The starting design is an 83-residue minibinder with two helices, and its target is the flagellar protein FliT from a Porticoccaceae bacterium. At the outset, the binder cannot be placed on FliT with any confidence. All structures and outcomes here are computed rather than measured, with each change in binding reflecting how a structure prediction model rates that variant's interface.

Target sequence: MTSSDLSVVNRQAQLQQVLALSRTMVEHAGRGEWERIAELEQQRRMDMMQALREPLVEDETGEVRESLQQLMTLNGQLAEIVRSARDESVKQYNTLRDGRKATQAYQQIGTHK

Starting binder sequence: MKREKLQKIIEKILRAEDAEAMVINQIEFAKGLLYFIEKREKKKDDKKWKKEEKKEDFEKDSKREMKEFKKAYKKAKKLLKKL

Predicted structure:
């Protein structure tokens, strides 16, 4: 085996790790576990930086393209889940806040009698 | 107790916004790399592109996207410091 072959295997392994982290992040986003997502993103970023440290070799560009396309799909899913969870939390906040105003109005009516 | 519930919901909103910002930066990073790879493949077929210039452009694009990613990450952490 040549040093070039070992470098290609290492990059592909790092990109597969990035994809695995991304899938795990989607699972955590579905459960609203934001601290875990932040931790995994730090690791995902480091793996990406290391995977791109060396210039691409011609034989691997197709596989790198495919991995990045899969990453874009996972990132789209993650963004959608995160936005939906944020919107739901805003809705919960408004509901709790509106219940507070309704309680205050009820107390005023009660003192009327 | 109701004040505690409101504070926890606000924290969830802020953390979700920080997560969204991190994901958006990674999307732009991956998109930039895909664009560069596709451009390199097209110019290679034309046999008119200098190899040294393609490598330099790829590295500059990668570093620029990573710098923006680091900025967004730091901003997200500052927003979380106020619990």
């Amino acid at each position: 085996m040549t040093s070039s072959d070992l470098s290609v295997v290492n990059r592909q392994a790092q990109l597969q790790q990035v994809l695995a982290l991304s899938r795990t992040m989607v699972e955590h986003a579905g459960r609203g576990e934001w601290e875990r997502i932040a931790e995994l993103e730090q690791q995902r970023r480091m793996d990406m930086m290391q995977a791109l440290r060396e210039p691409l070799v011609e034989d691997e560009t197709g596989e790198v393209r495919e991995s990045l396309q899969q990453l874009m799909t996972l990132n789209g899913q993650l963004a959608e889940i995160v936005r939906s969870a944020r919107d739901e939390s805003v809705k919960q906040y408004n509901t709790l806040r509106d219940g507070r105003k309704a309680t205050q109005a009820y107390q005023q009516i009660g003192t009327h009698k | 107790m109701k004040r505690e519930k409101l504070q926890k919901i606000i924290e969830k909103i802020l953390r979700a916004e920080d997560a969204e910002a991190m994901v958006i930066n990674q999307i732009e990073f991956a998109k930039g790399l895909l664009y560069f790879i596709e451009k390199r493949e097209k110019k290679k077929d034309d046999k008119k592109w200098k190899k040294e210039e393609k490598k330099e452009d790829f590295e500059k694009d990668s570093k620029r996207e990573m710098k923006e990613f680091k900025k967004a990450y730091k901003k997200a952490k500052k927003l979380l410091k106020k619990l």

Every substitution is in the binder, and each step is made on the running best and compared with it.

## Step 1: positions 13 and 22

The Ile13Val and Met22Gln variant is predicted to bind less strongly. Both substitutions reduce hydrophobic surface on helix 1, but neither design has a reliable placement, so contacts cannot explain the result. The starting design remains the running best.

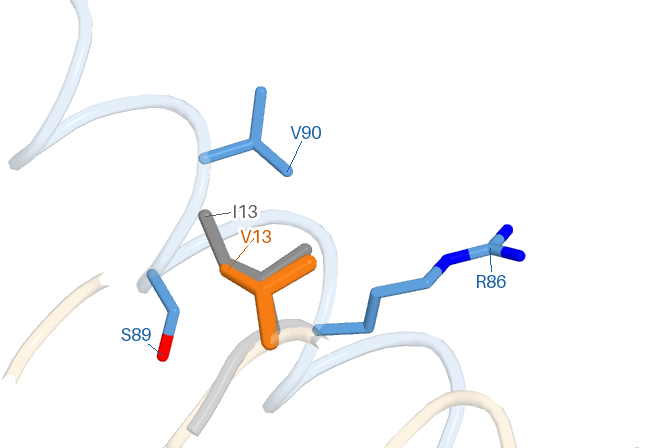
Ile13Val beside target Arg86, Ser89 and Val90, with the old side chain in gray, the new one in orange and target residues in blue. Each close-up shows one of several predicted models, with close polar atoms joined by dashes; only those that persist from model to model count as bonds in the text.

## Step 2: positions 9 and 38

The model says Ile9Gln with Glu38Trp weakens the interface. One makes a hydrophobic side chain polar, and the other replaces an acid with a bulky ring. Placement is still too uncertain to show why they fare worse, and both are dropped.

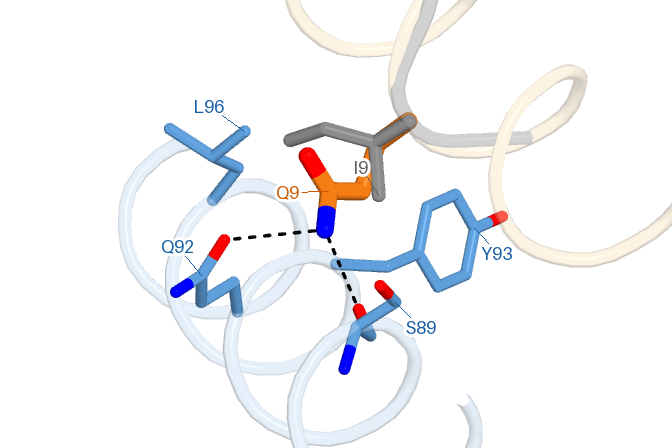
Ile9Gln with target Ser89, Gln92, Tyr93 and Leu96.

## Step 3: positions 15, 26 and 31

Scoring Arg15Val, Gln26His and Lys31Phe together suggests poorer predicted binding. Helix 1 gives up two positive charges, and again there are no dependable contacts to interpret. The starting design stays.

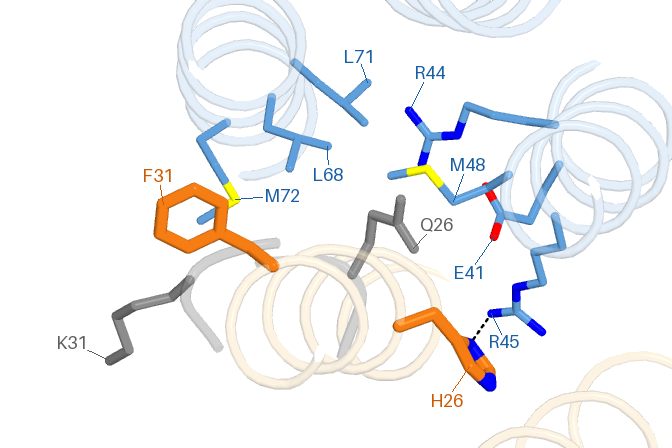
Gln26His and Lys31Phe near target Arg44, Met48, Leu68 and Met72.

## Step 4: positions 19 and 30

Ala19Leu and Ala30Leu are predicted to render the binder far more potent at binding FliT. It now has a definite position, with binder Leu19 against target Trp34 and Ile37, and binder Leu30 among target Leu68, Leu71 and Met72.

Eleven residues apart, the leucines point from the same face of helix 1. They probably anchor it by reaching hydrophobic patches that alanine is too short to fill, though their shares of the gain cannot be separated. Both enter the running best.

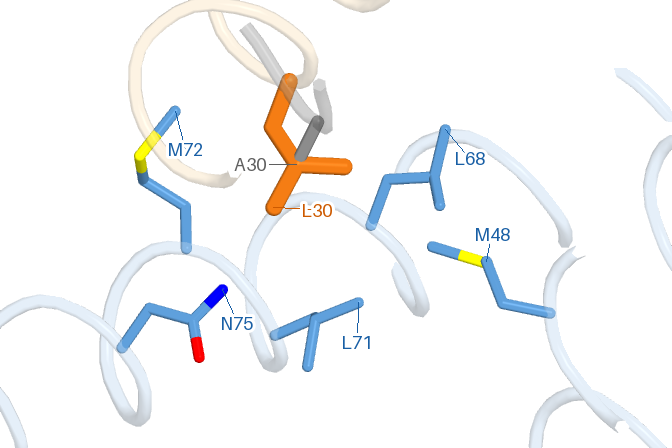
Ala30Leu among target Met48, Leu68, Leu71, Met72 and Asn75.

## Step 5: position 20

The Glu20Ala variant is expected to bind far less strongly. Binder Glu20 lies against target Arg83 and forms a salt bridge with it, whereas alanine only grazes target Val82. Distant contacts also go, including binder Leu6 with target Arg97 and binder Met66 with target Leu52. This suggests that the charge pair helps hold the whole helix in place. Glu20 stays.

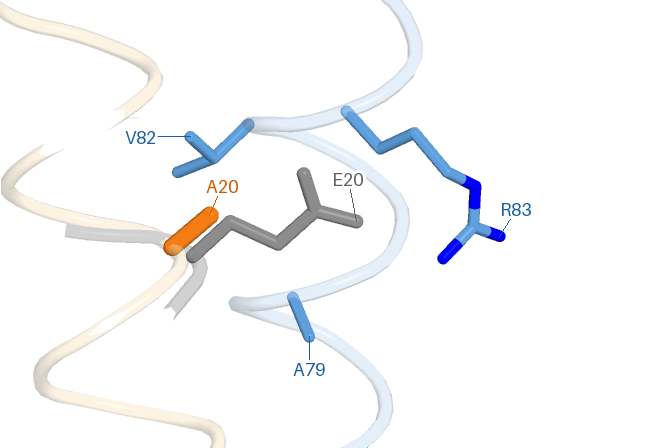
Glu20Ala beside target Ala79, Val82 and Arg83.

## Step 6: positions 17 and 40

The model says Glu17Asp with Arg40Pro greatly weakens the interface, and the binder loses its defined placement. Binder Glu17 makes a salt bridge to target Arg86 that the shorter aspartate may struggle to keep. Binder Arg40 has no consistent target partner here, but proline could break the helix regardless. Either could be responsible, and neither is kept.

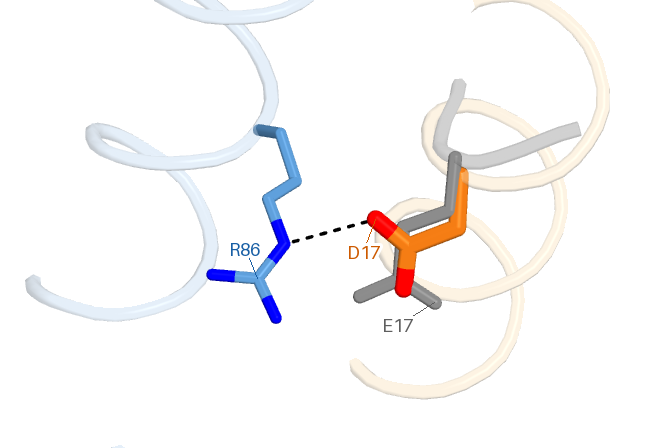
Glu17Asp next to target Arg86.

## Step 7: position 34

Scoring Leu34Arg suggests much poorer predicted binding. Binder Leu34 nestles among target Arg65, Leu68 and Gln69, while the arginine variant cannot be reliably placed. A likely reason is that it trades hydrophobic packing for a positive charge close to target Arg65. Leu34 is retained.

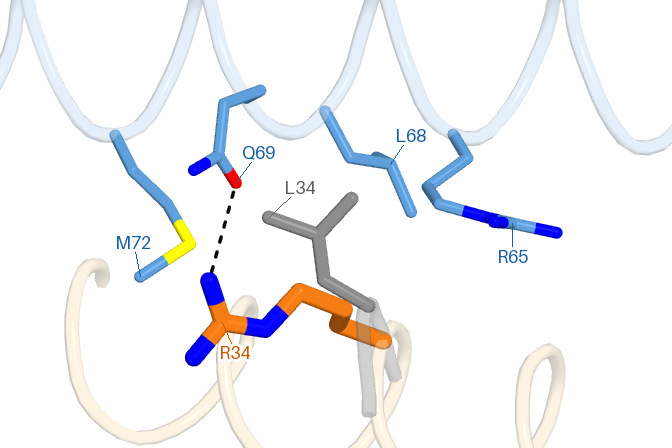
Leu34Arg with target Arg65, Leu68, Gln69 and Met72.

## Step 8: positions 5, 22 and 70

Lys5Arg, Met22Lys and Lys70Phe are predicted to make the binder more potent at binding FliT. Binder Arg5 rests on target Leu96, which the lysine only brushes. Binder Lys22 keeps methionine's contact with target Glu41 and brings a complementary charge. On helix 2, binder position 70 switches from target Met49 to Leu52, a suitable partner for an aromatic ring.

Elsewhere, binder Arg15 and Leu19 gain contact with target Glu35 and Glu41 respectively, while binder Ile37 and Phe58 part from target Arg65 and Leu56. No single substitution can be credited, and all three are carried forward.

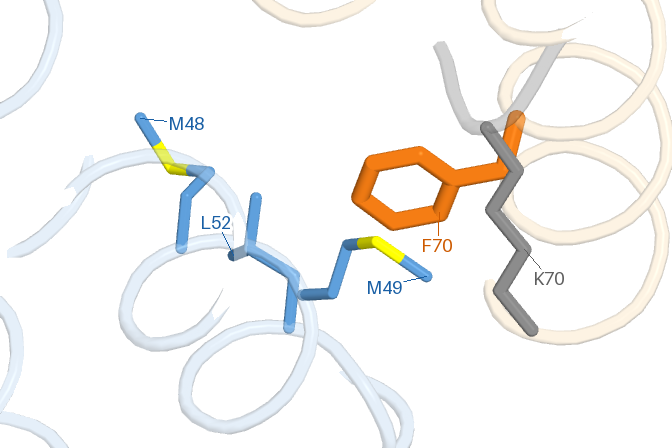
Lys70Phe near target Met48, Met49 and Leu52.

## Step 9: positions 6 and 33

The Leu6Phe and Leu33Pro variant is predicted to bind far less strongly. Binder Phe6 meets the same target residues as the leucine: Tyr93, Leu96 and Arg97. Binder Pro33, however, scarcely reaches target Leu52 and Leu68, where Leu33 packs. Proline also lacks the backbone NH that a helix needs, making it the likelier cause, though it is not tested alone. Both are discarded.

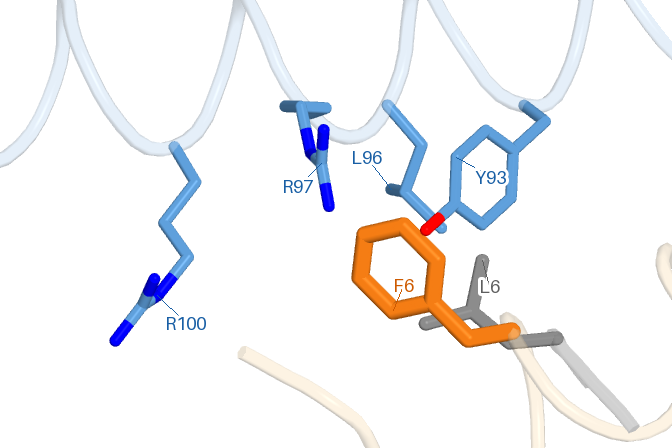
Leu6Phe beside target Tyr93, Leu96, Arg97 and Arg100.

## Step 10: positions 13, 17 and 38

According to the model, Ile13Thr, Glu17Leu and Glu38Leu together weaken the interface severely, leaving the binder's position unresolved. In the running best, binder Ile13 lies on target Arg86, Ser89 and Val90, and binder Glu17 pairs with that arginine. Threonine offers less hydrophobic surface and leucine cannot form the salt bridge, so both changes may matter. Binder Glu38 only skims target Arg65 and Gln69. None of the substitutions is kept.

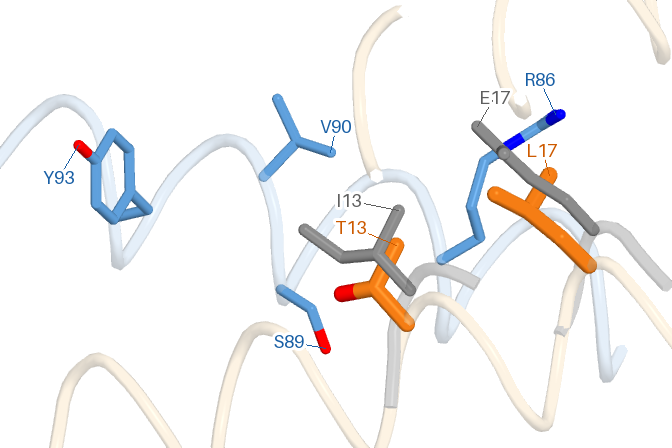
Ile13Thr and Glu17Leu with target Arg86, Ser89, Val90 and Tyr93.

## Step 11: position 62

Scoring Ser62Asn suggests essentially unchanged predicted binding. The serine hardly meets target Leu56, while asparagine hydrogen-bonds to its backbone. Binder Lys63 meanwhile loses contact with target Pro55. The new bond may do little more than replace one to water, and the running best keeps Ser62.

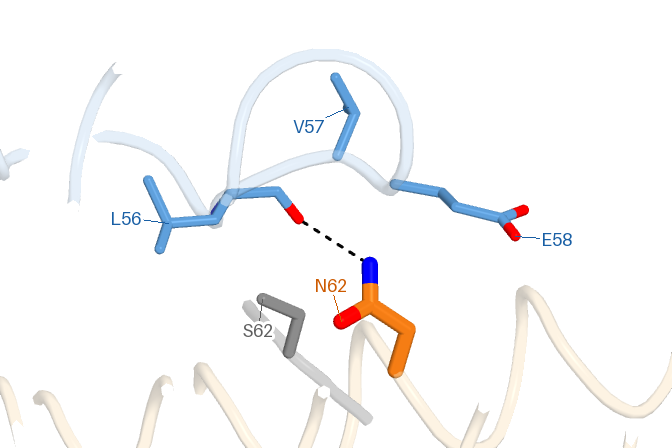
Ser62Asn near target Leu56, Val57 and Glu58, with the old binder laid onto the new pose.

## Step 12: positions 33 and 70

Leu33Met and Phe70Arg are expected to leave the binder about as potent at binding FliT. Binder Met33 keeps target Leu68 but loses Leu52. Binder Arg70 also leaves target Leu52, lying against target Arg53 and hydrogen-bonding to its backbone. The salt bridge from binder Lys44 to target Glu58 disappears. Gains and losses may offset each other, and neither substitution is adopted.

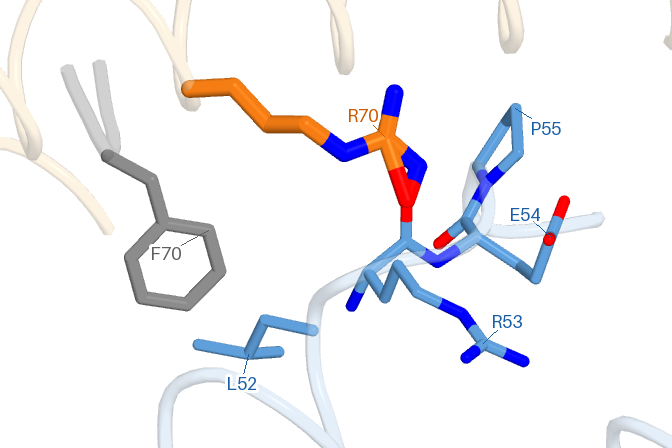
Phe70Arg near target Leu52, Arg53, Glu54 and Pro55, with the old binder overlaid on the new pose.

## Step 13: position 23

The Val23Ile variant is predicted to bind about as strongly. Both side chains sit against target Asn75, Leu78 and Ala79, so the site appears to accommodate an extra carbon without rewarding it. Val23 stays.

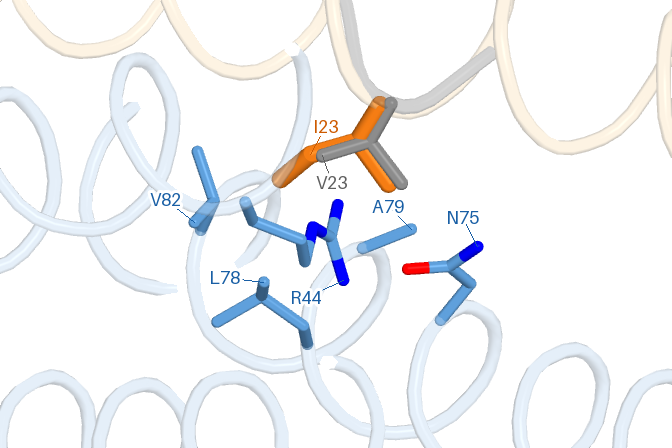
Val23Ile among target Arg44, Asn75, Leu78, Ala79 and Val82.

## Step 14: positions 34, 62 and 77

The model says Leu34Ala, Ser62Met and Lys77Asp greatly weaken the interface. Binder Ala34 retains target Leu68 but no longer reaches Arg65 or Gln69, and binder Ile27 loses target Met72. New contacts on helix 2 do not compensate: binder Met62 lies on target Pro55 and Leu56, and binder Asp77 forms a salt bridge with target Arg45. Given step 7, losing Leu34 is the most plausible cause. All three are dropped.

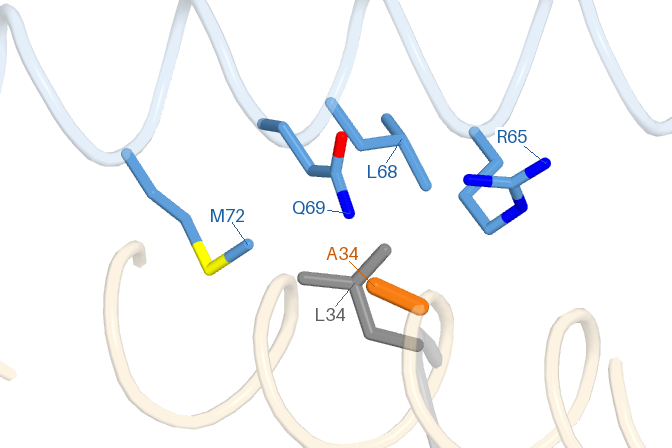
Leu34Ala beside target Arg65, Leu68, Gln69 and Met72.

## Step 15: position 9

Scoring Ile9Leu suggests little change in predicted binding. Leucine keeps the isoleucine's contacts with target Ser89, Gln92 and Tyr93, although binder Arg15 stops packing against target Glu35. Either branching pattern seems to fit, and Ile9 remains.

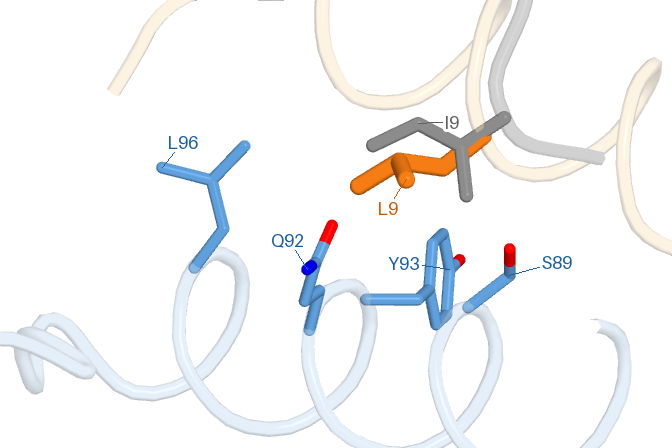
Ile9Leu with target Ser89, Gln92, Tyr93 and Leu96.

## Step 16: positions 19 and 31

Leu19His and Lys31Leu are predicted to render the binder much less potent at binding FliT, with no trustworthy placement left. In the running best, binder Leu19 contacts target Trp34, Ile37, Glu41 and Val82, and binder Lys31 lies along target Met72. Polar histidine probably suits the largely hydrophobic site poorly, though Lys31Leu may contribute. Neither is carried forward.

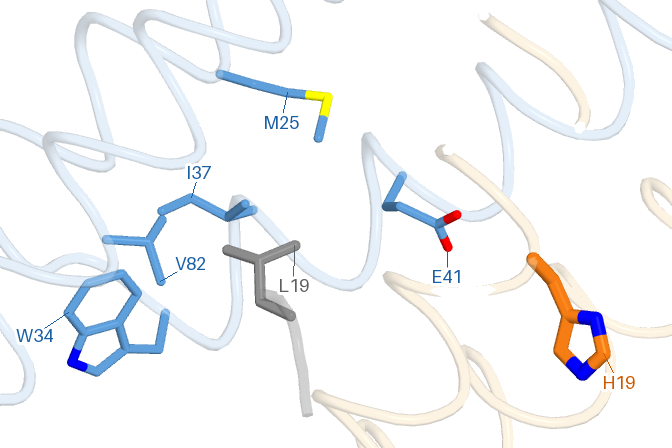
Leu19His among target Trp34, Ile37, Glu41 and Val82, with the variant laid onto the earlier design's pose.

## Step 17: position 73

The Tyr73Phe variant is expected to bind roughly as strongly. Binder Tyr73 makes only glancing contact with target Arg45, and phenylalanine has no regular partner. Binder Leu80 engages that arginine, while binder Lys63 and Phe70 lose their packing. The hydroxyl appears dispensable, but the running best is unchanged.

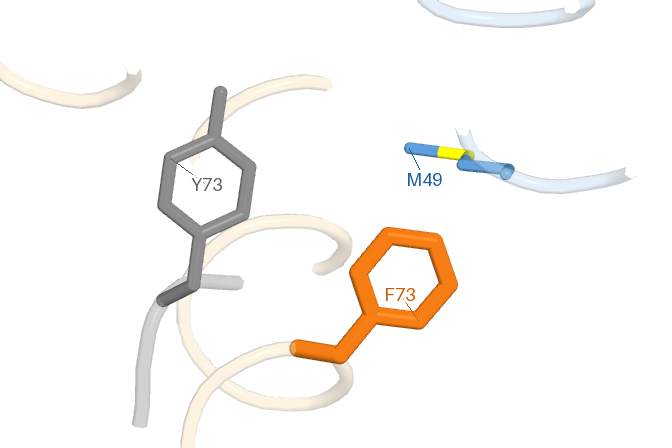
Tyr73Phe near target Met49, with the old binder superimposed on the new pose.

## Step 18: positions 6, 15 and 26

The model says Leu6Met, Arg15Leu and Gln26Ser weaken the interface. Binder Met6 preserves the contacts with target Tyr93, Leu96 and Arg97. Binder Leu15 still meets target Trp34 but forfeits the salt bridge to Glu35, and binder Ser26 keeps a hydrogen bond to target Asn75 but loses the one to Arg44. Binder Leu19 also slips off target Trp34. The lost polar pairings may explain the decline, and the set is rejected.

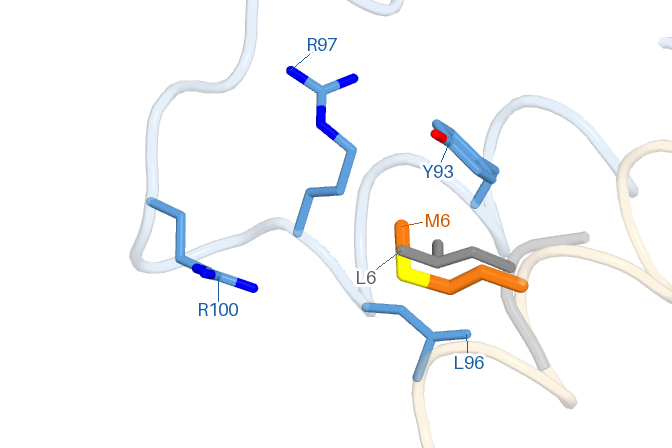
Leu6Met with target Tyr93, Leu96, Arg97 and Arg100.

## Step 19: position 16

Ala16Leu is predicted to render the binder more potent at binding FliT. The alanine contacts target Trp34 and Arg86, and leucine keeps both while extending to target Val82 and Ala85, probably filling spare hydrophobic space. Elsewhere, binder Ile37 regains target Arg65 and binder Lys63 loses target Pro55. Leu16 joins the running best.

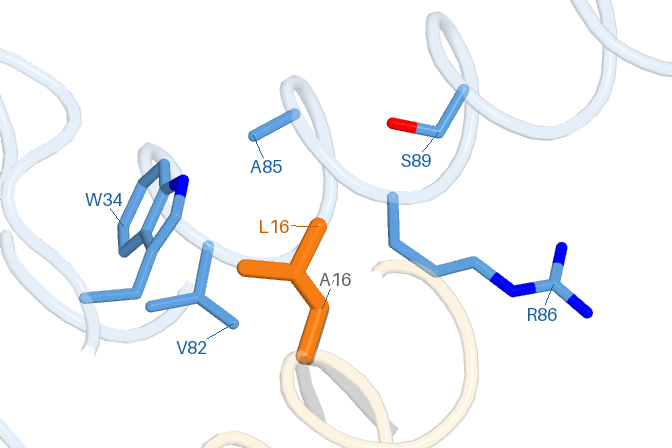
Ala16Leu among target Trp34, Val82, Ala85, Arg86 and Ser89.

## The resulting design

The overall best carries Lys5Arg, Ala16Leu, Ala19Leu, Met22Lys, Ala30Leu and Lys70Phe. It is predicted to bind far better than the start, through a confidently modelled interface along helix 1.

Final binder sequence: MKRERLQKIIEKILRLEDLEAKVINQIEFLKGLLYFIEKREKKKDDKKWKKEEKKEDFEKDSKREMKEFFKAYKKAKKLLKKL

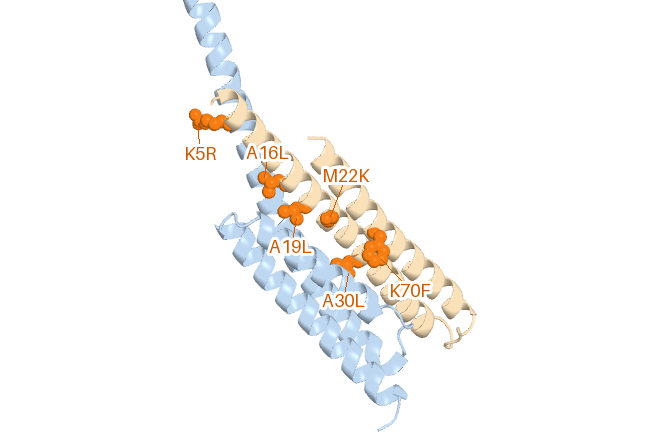
The whole final complex, with the target in pale blue, the binder in pale orange and side chains that differ from the start as orange spheres.

## What FliT wants from a binder

The predictions favor a long, unbroken helix with leucine-sized side chains at two hydrophobic patches. Binder Leu16 and Leu19 cover the patch around target Trp34, Ile37 and Val82. Binder Leu30, Leu33 and Leu34 cover the one around target Leu52, Leu68, Leu71 and Met72. Binder Leu6, Ile9 and Ile13 extend this face along the target from Ser89 to Leu96. Similar hydrophobic residues are tolerated at binder positions 9 and 23.

The favored designs also match the target's polar groups. Binder Glu20 pairs with target Arg83, the best supported case because it is tested alone. Combined substitutions also argue for keeping binder Glu17 opposite target Arg86, binder Arg15 opposite target Glu35, and binder Gln26 within reach of target Arg44 and Asn75.

The predictions most clearly disfavor alanine at binder position 20 and arginine at 34. With less certainty about the individual cause, they disfavor prolines in helix 1, a small residue at 34, and polar residues at 13 or 19. The single substitutions on helix 2, at positions 62 and 73, bring no predicted gain, whereas growing alanines into leucines on the contact face of helix 1 does.